# Refining an antibody Fv against a Vibrio DUF2799 protein

The target is a DUF2799 domain-containing protein from Vibrio.

Target sequence: MKKLLWLVLLGGCANIDMPPTGSPSAWQAFGVQQGEQGKLKITQAQMLKQDEQGLMDEQLYQAYSQGYEQGRQQYCQQSAYLLGVSGKYYLGVCDDINIWFRQDYASGRHSTAGEL

Starting Fv, with VH and VL each numbered sequentially: VH: QVQLVQSGAEVKKPGASVKVSCKASGYDINDNYINWMRQAPGQGLEWMGWIIPPFDLTKYADKFQGRVTFTLDTSISTAYMELSRLRSDDTAVYYCARPEGNHPVIAYWGQGTLVTVSS VL: DVVMTQSPLSLPVTLGQPASISCRSSQSLLDEFGVNLLHWYLQKPGQSPQLLIYKGSYRASGVPDRFSGSGSGTDFTLKISRVEAEDVGVYYCMQDYHFPHTFGQGTKLEIK

Modelled complex:
């Protein structure tokens, strides 16, 4: 059951660490944090599946989406080359706004092969 | 605006060492890496190596390995290149340079530092 | 080391006429993404080099569109559609795909 066990282990990680409030500003800040970390954008459907308190609505998702885009723009301003040197994973969130990001990331990974 | 300001010209005797500084401004020196190049009078450009500040990682071109050292003082946003056991053919203008934006293509150059090695 | 060979080494040009500079690499500069890691620099008299063209064919910020780069793999060309007085200087191709990074010997462009 490797693929099912793998999915079960990710099930614990699939519990999105959402704000425990209906505050639009809290949801915007959560979005900024997620985008700044280069995480994939969470869909509204995904959030609704995890919304045990019934807080999620269009207003909160829009606040999240605005924050996420702001954080993503900041994340994508970093050096993709240095990100690659660091060995951190790149989830592809910059590819649509910077055609060089993935190639520069790969260059960074290759520049220090066997040294880190 | 990004600027790289280098130390002034130096005159050295063979066998001495030289330390060239490169002060970065207009960006966080930890956000990019520094390349060093040189250019002998009337000659082309030669890449000497780079330093990656976040990891204090260096790479030197083989011909300089063992004679060159790159260092960094992040507290004053300054990179250094030290070349030892100088020879007359080390007479050159030395440049620091960094990439533009978020990709590794060198774009911003210091003004250059002339190092003259003569007896 | 990857050898970068430029031709011609001296290029006298009549003002307003086109110019063309060749750069050949001893090894391919084409990466696994189909990107050529070949760049062109201009060093004007008494100045530091400035980036003109990066990754084979892309103009750096503020570079006039009369400058263009072409080629792939081992053979590259820089073209100036109409030479102006401010274009005088030494042109270098440079590769940063292989270590050590290497430059061509330079092409000195002069107005005749």
């Amino acid at each position: 059951m490797k693929k099912l066990l793998w999915l079960v282990l990710l099930g614990g990680c699939a519990n999105i660490d959402m704000p425990p409030t209906g505050s639009p500003s809290a949801w915007q800040a959560f979005g900024v944090q997620q985008g700044e970390q280069g995480k994939l954008k969470i869909t509204q459907a995904q959030m609704l599946k995890q919304d045990e308190q019934g807080l999620m609505d269009e207003q909160l998702y829009q606040a999240y989406s605005q924050g996420y885009e702001q954080g993503r723009q900041q994340y994508c301003q970093q050096s993709a080359y240095l990100l690659g040197v660091s060995g951190k994973y790149y989830l592809g969130v910059c590819d649509d706004i910077n055609i060089w990001f993935r190639q520069d990331y790969a260059s960074g990974r290759h520049s220090t092969a066997g040294e880190l | 605006q990004v600027q790289l300001v280098q130390s002034g010209a130096e005159v050295k005797k063979p066998g001495a060492s030289v330390k060239v500084s490169c002060k970065a401004s207009g960006y966080d020196i930890n956000d990019n890496y520094i390349n060093w190049m040189r250019q002998a009078p009337g000659q082309g450009l030669e890449w000497m190596g780079w330093i990656i500040p976040p990891f204090d990682l260096t790479k030197y071109a083989d011909k300089f390995q063992g004679r060159v050292t790159f260092t960094l003082d992040t507290s004053i946003s300054t990179a250094y290149m030290e070349l030892s056991r100088l020879r007359s053919d080390d007479t050159a203008v030395y440049y620091c340079a960094r990439p533009e934006g978020n990709h590794p293509v060198i774009a911003y150059w210091g003004q250059g530092t002339l190092v003259t090695v003569s007896s | 080391d990857v050898v970068m060979t430029q031709s011609p080494l001296s290029l006298p040009v009549t003002l307003g006429q086109p110019a063309s500079i060749s750069c050949r690499s001893s090894q391919s500069l084409l990466d696994e993404f189909g990107v050529n890691l070949l760049h062109w620099y201009l060093q004007k008299p008494g100045q530091s080099p400035q980036l003109l063209i990066y990754k084979g064919s892309y103009r750096a910020s503020g570079v006039p569109d009369r400058f263009s780069g072409s080629g792939s793999g081992t053979d590259f060309t820089l073209k100036i559609s109409r030479v102006e007085a401010e274009d005088v200087g030494v042109y270098y191709c440079m590769q940063d795909y292989h270590f050590p990074h290497t430059f061509g010997q330079g092409t000195k462009l002069e107005i005749k």

All structures and changes in binding described here are predictions, not measurements.

## Round 1: VH Phe55Met

The VH Phe55Met replacement seems to hurt predicted binding. In the starting design, this CDR-H2 phenylalanine rests against Val85 and Ser86 on a target helix, whereas the methionine cannot be placed with confidence. Both side chains are hydrophobic, so the patch may prefer a broad, rigid ring to a flexible chain. The starting design remains the incumbent.

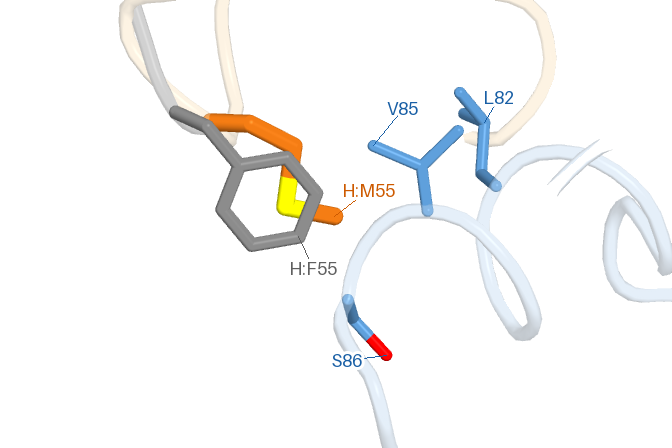
VH Phe55Met, with the old side chain in gray, the new one in orange, and target Leu82, Val85 and Ser86 in blue. The close-ups each come from a single predicted structure, whose polar contacts are dashed; the discussion ignores those that don't recur across predictions.

## Round 2: VH Asn32Tyr

Against the incumbent, the VH Asn32Tyr variant loses on predicted affinity. The asparagine, in CDR-H1, only grazes target Leu82, and no reliable placement emerges for the tyrosine. The ring may be too bulky here, though there are no contacts to confirm that. The asparagine stays.

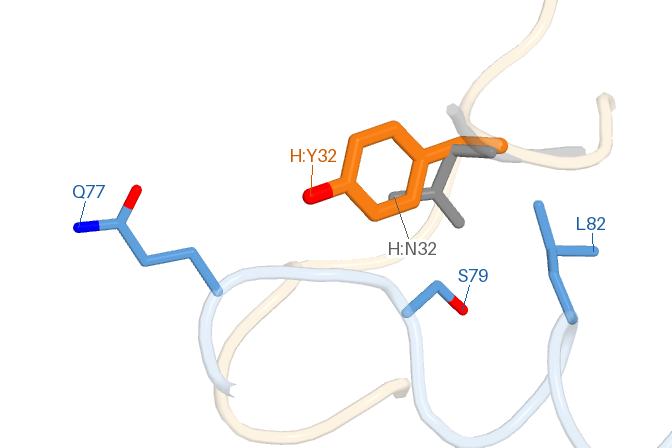
VH Asn32Tyr, superimposed on the earlier design's pose, with target Gln77, Ser79 and Leu82.

## Round 3: VH Tyr33Asn + Lys59Arg

Should VH Tyr33Asn + Lys59Arg be made, recognition of the target is expected to continue much as before. In CDR-H1, the tyrosine's packing against target Tyr81 dwindles to a glancing touch. In CDR-H2, the arginine preserves the lysine's salt bridge to target Glu115, also lies against that residue, and adds a hydrogen bond to the backbone of target Ser111. A loss and a gain may be cancelling, but neither replacement is tested alone, and neither is kept.

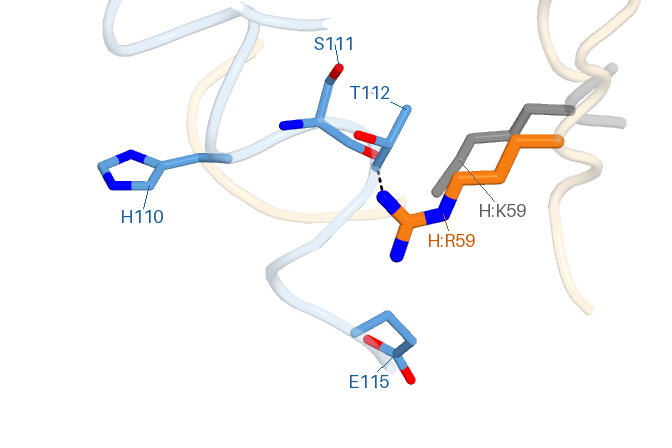
VH Lys59Arg beside target His110, Ser111, Thr112 and Glu115.

## Round 4: VH Pro54Asn

For VH Pro54Asn, the model reports essentially unaltered binding. The CDR-H2 proline brushes target Leu82, while the asparagine has no lasting contact. VH Tyr33, Ile52 and Pro53 all settle against that leucine in the variant, yet the extra packing brings no clear predicted benefit. The incumbent stands.

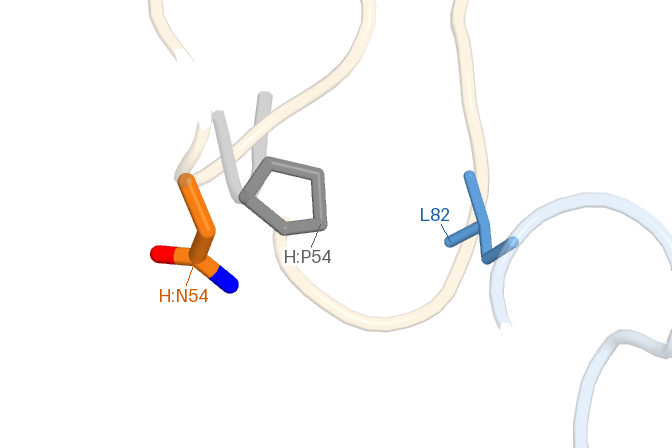
VH Pro54Asn near target Leu82.

## Round 5: VH Pro104Leu

The VH Pro104Leu replacement appears to weaken modelled binding. This CDR-H3 proline sits against target Tyr81 and Asp104, and the leucine's position is uncertain. Proline is compact and restrains its own backbone, so leucine could either crowd the site or loosen the loop. The proline is retained.

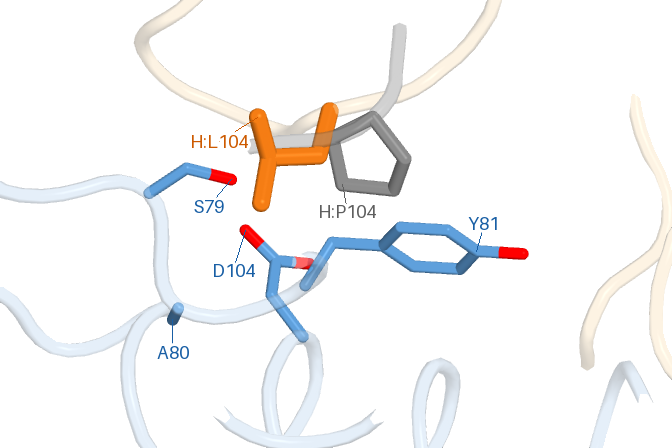
VH Pro104Leu with target Ser79, Ala80, Tyr81 and Asp104.

## Round 6: VL Phe99Gln

Set against the incumbent, VL Phe99Gln roughly ties on computed affinity. The CDR-L3 phenylalanine leans on target Ser111. The tie hints that a ring is not essential against this small polar residue, but the glutamine has no dependable pose, so what takes over is unclear. The replacement is dropped.

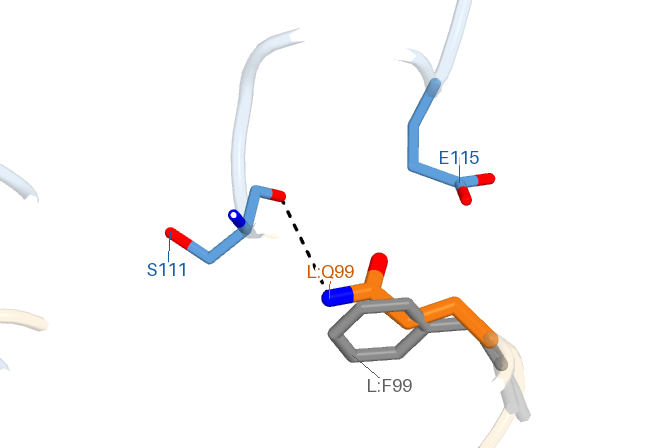
VL Phe99Gln near target Ser111 and Glu115.

## Round 7: VH Asp31Glu

If VH Asp31Glu is made, predicted recognition stays about the same. Either acid at this CDR-H1 position merely skims target Ser79 and Leu82. The extra methylene preserves the charge and reaches no new partner, which probably explains the indifference. The aspartate remains.

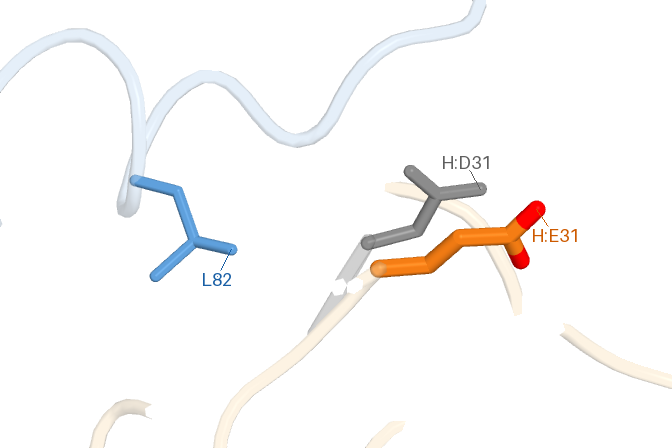
VH Asp31Glu beside target Leu82.

## Round 8: VH His103Gly

The model's verdict on VH His103Gly is improved binding to the target. The CDR-H3 histidine makes only slight contact with target Asp104, and the glycine is just as marginal against target Tyr81 and Asp104.

The larger changes lie elsewhere. The backbone of neighbouring VH Asn102 gains a hydrogen bond to target Ser79, and VH Tyr33 and Ile52 close onto target Leu82. In exchange, VH Phe55 lets go of target Val85 and Ser86, and VH Pro104 loses its packing against target Asp104. Glycine removes bulk and frees the backbone, which plausibly lets the loop seat better. This variant becomes the incumbent.

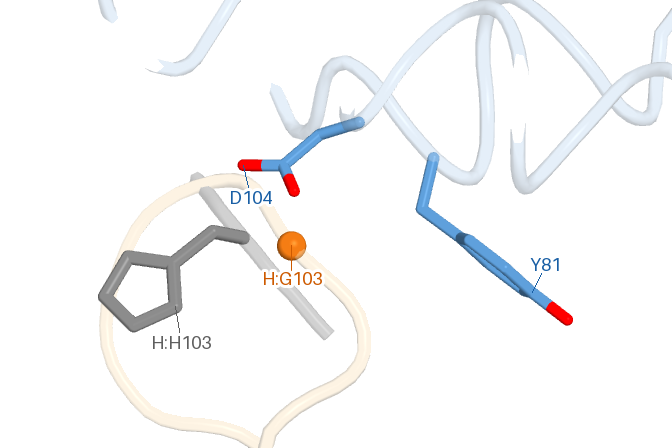
VH His103Gly with target Tyr81 and Asp104.

## Round 9: VH Asp28Asn

The VH Asp28Asn replacement seems to do little to predicted binding. Neither residue holds a contact with the target from this CDR-H1 position, so the negative charge presumably matters little. The incumbent is unchanged.

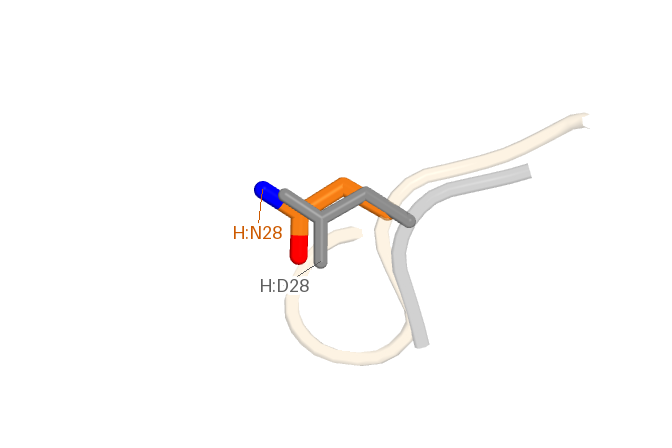
VH Asp28Asn, with no target residue close enough to be drawn.

## Round 10: VH Pro54Ile

Against the incumbent, VH Pro54Ile wins on predicted affinity by a wide margin. Neither the proline nor the isoleucine engages the target steadily. Next door, however, VH Phe55 recovers its packing against target Val85 and Ser86 and extends it to Leu82.

The likely explanation is a reshaped CDR-H2 that presents the ring better. Simply removing proline may not suffice, since asparagine makes no clear difference in round 4, although that comparison lacks VH Gly103. The new incumbent carries VH Pro54Ile + His103Gly.

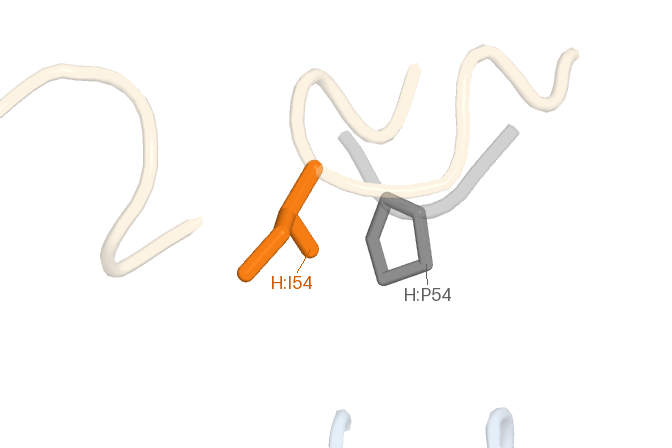
VH Pro54Ile, with no target residue within drawing range.

## Round 11: VH Asn32Val + Asn102Lys

Should VH Asn32Val + Asn102Lys be made, recognition is predicted to deteriorate. At VH position 32, valine grazes target Leu82 just as asparagine does. In CDR-H3, the incumbent's Asn102 is far more involved, hydrogen bonding to target Asn98 and to the backbone of target Gln77 and Gln78. Its own main chain bonds to target Ser79 and to the backbone of target Ala80 and Tyr81.

Lysine lies along target Gln78 and Ser79 but keeps only the bonds to Gln77 and Ser79. VH Tyr33 also loses target Leu82, and VL Phe99 loses target Ser111. A short amide both donates and accepts hydrogen bonds, which lysine's charged tip cannot, so the thinned network is a plausible cause. The replacements are not tested separately, however, and both are discarded.

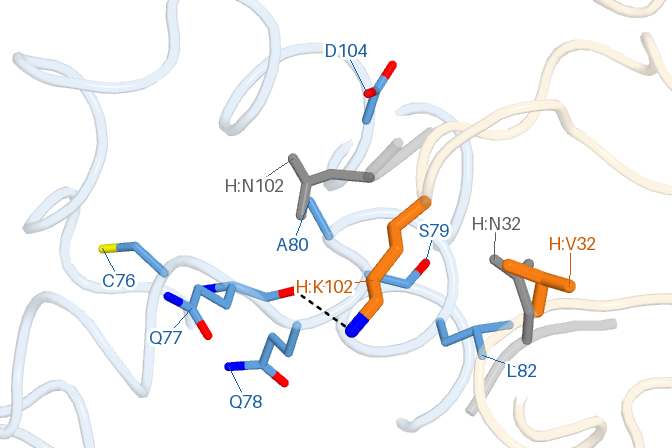
VH Asn32Val + Asn102Lys with target Cys76 through Ala80, Leu82 and Asp104.

## Round 12: VH Phe55Thr

For VH Phe55Thr, the model returns severely impaired binding. The phenylalanine covers target Leu82, Val85 and Ser86, while the small, more polar threonine maintains no contact. Together with the methionine result, this suggests that the largely hydrophobic helix face needs something of the ring's size and shape. Phenylalanine stays.

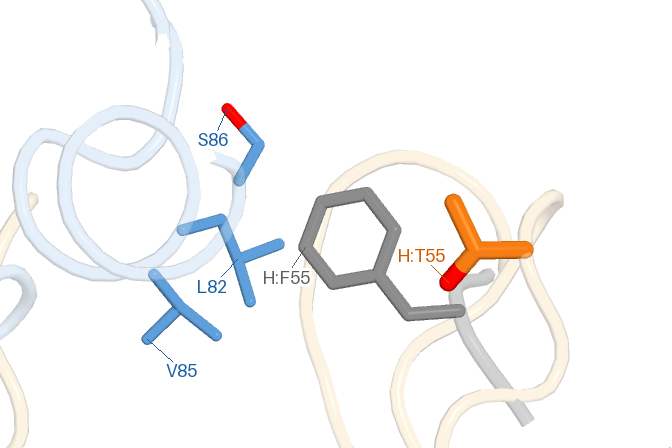
VH Phe55Thr with target Leu82, Val85 and Ser86.

## Round 13: VH Tyr33Gly

The VH Tyr33Gly replacement seems to hurt predicted binding badly. The tyrosine's packing against target Tyr81 and Leu82 disappears. VH Phe55 also loses target Leu82, VL Phe99 loses target Ser111, and VH Asn102 gives up its bond to the backbone of target Gln77, though it gains packing against Ser79. Removing the side chain probably leaves a gap that unsettles the wider interface. The incumbent holds.

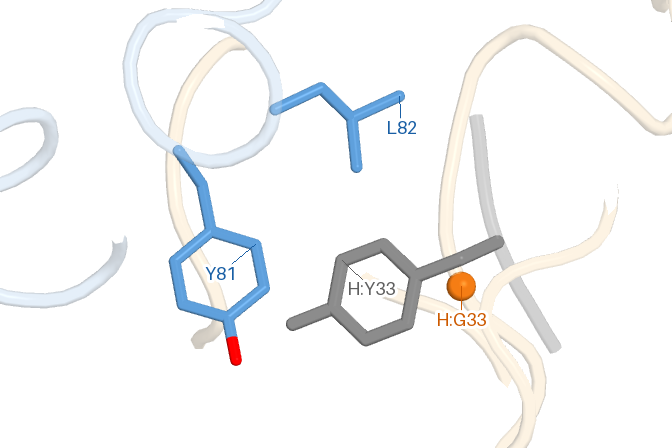
VH Tyr33Gly beside target Tyr81 and Leu82.

## Round 14: VH Tyr33Leu + Glu100Lys

Compared with the incumbent, VH Tyr33Leu + Glu100Lys wins on computed affinity. Leucine nestles against target Tyr81 and Leu82 as tyrosine does, suggesting that hydrophobic bulk can serve here without a ring. At VH position 100 in CDR-H3, the charge reverses, but neither side chain has a persistent target contact. Framework residue VL Tyr54 loses its packing against target Trp100. These contacts do not explain the gain, and neither replacement can be credited alone. Both are carried forward.

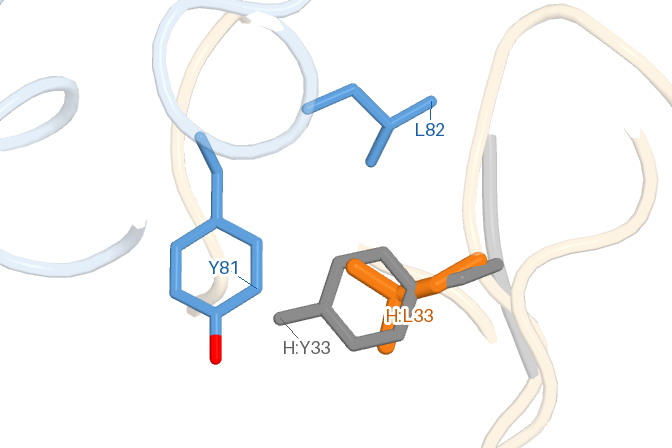
VH Tyr33Leu beside target Tyr81 and Leu82.

## The final design and what the target wants

The best design carries VH Tyr33Leu + Pro54Ile + Glu100Lys + His103Gly. It is predicted to bind far better than the starting Fv, with moderate confidence in the modelled interface.

Final sequence: VH: QVQLVQSGAEVKKPGASVKVSCKASGYDINDNLINWMRQAPGQGLEWMGWIIPIFDLTKYADKFQGRVTFTLDTSISTAYMELSRLRSDDTAVYYCARPKGNGPVIAYWGQGTLVTVSS VL: DVVMTQSPLSLPVTLGQPASISCRSSQSLLDEFGVNLLHWYLQKPGQSPQLLIYKGSYRASGVPDRFSGSGSGTDFTLKISRVEAEDVGVYYCMQDYHFPHTFGQGTKLEIK

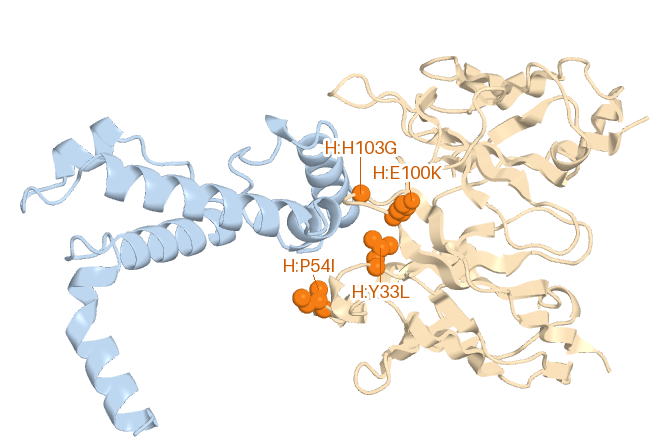
The final complex, with the target in pale blue, the binder in pale orange and side chains that differ from the start as orange spheres.

The predictions favor hydrophobic cover for the target's helical surface at Tyr81, Leu82, Val85 and Ser86, supplied by VH Leu33, Ile52, Phe55 and Pro104. Alongside it, they favor a short amide at VH Asn102, which in the final model hydrogen bonds to target Asn98 and the backbone of Cys76, Gln77, Gln78, Ala80 and Tyr81. VH Ile54 and Gly103 appear to help indirectly, by positioning their neighbours. Farther along the target, VH Leu57 meets Leu116 and VH Lys59 bonds to the Ser111 backbone.

VL contributes contacts that go largely untested. VL Val35, Lys55 and Tyr58 gather around target Trp100, and VL Phe33 lies across target Arg102, Gln103 and Ala106. VL Asp31 and Lys55 hydrogen bond to target Gln103, and the lysine also forms a salt bridge with target Asp104.

Within VH, the predictions argue most strongly against glycine at 33 and threonine at 55. They also disfavor methionine at 55, tyrosine at 32, leucine at 104 and the pairing Asn32Val + Asn102Lys. They favor preserving the hydrophobic packing and backbone hydrogen bonds while adjusting the loop residues beside them.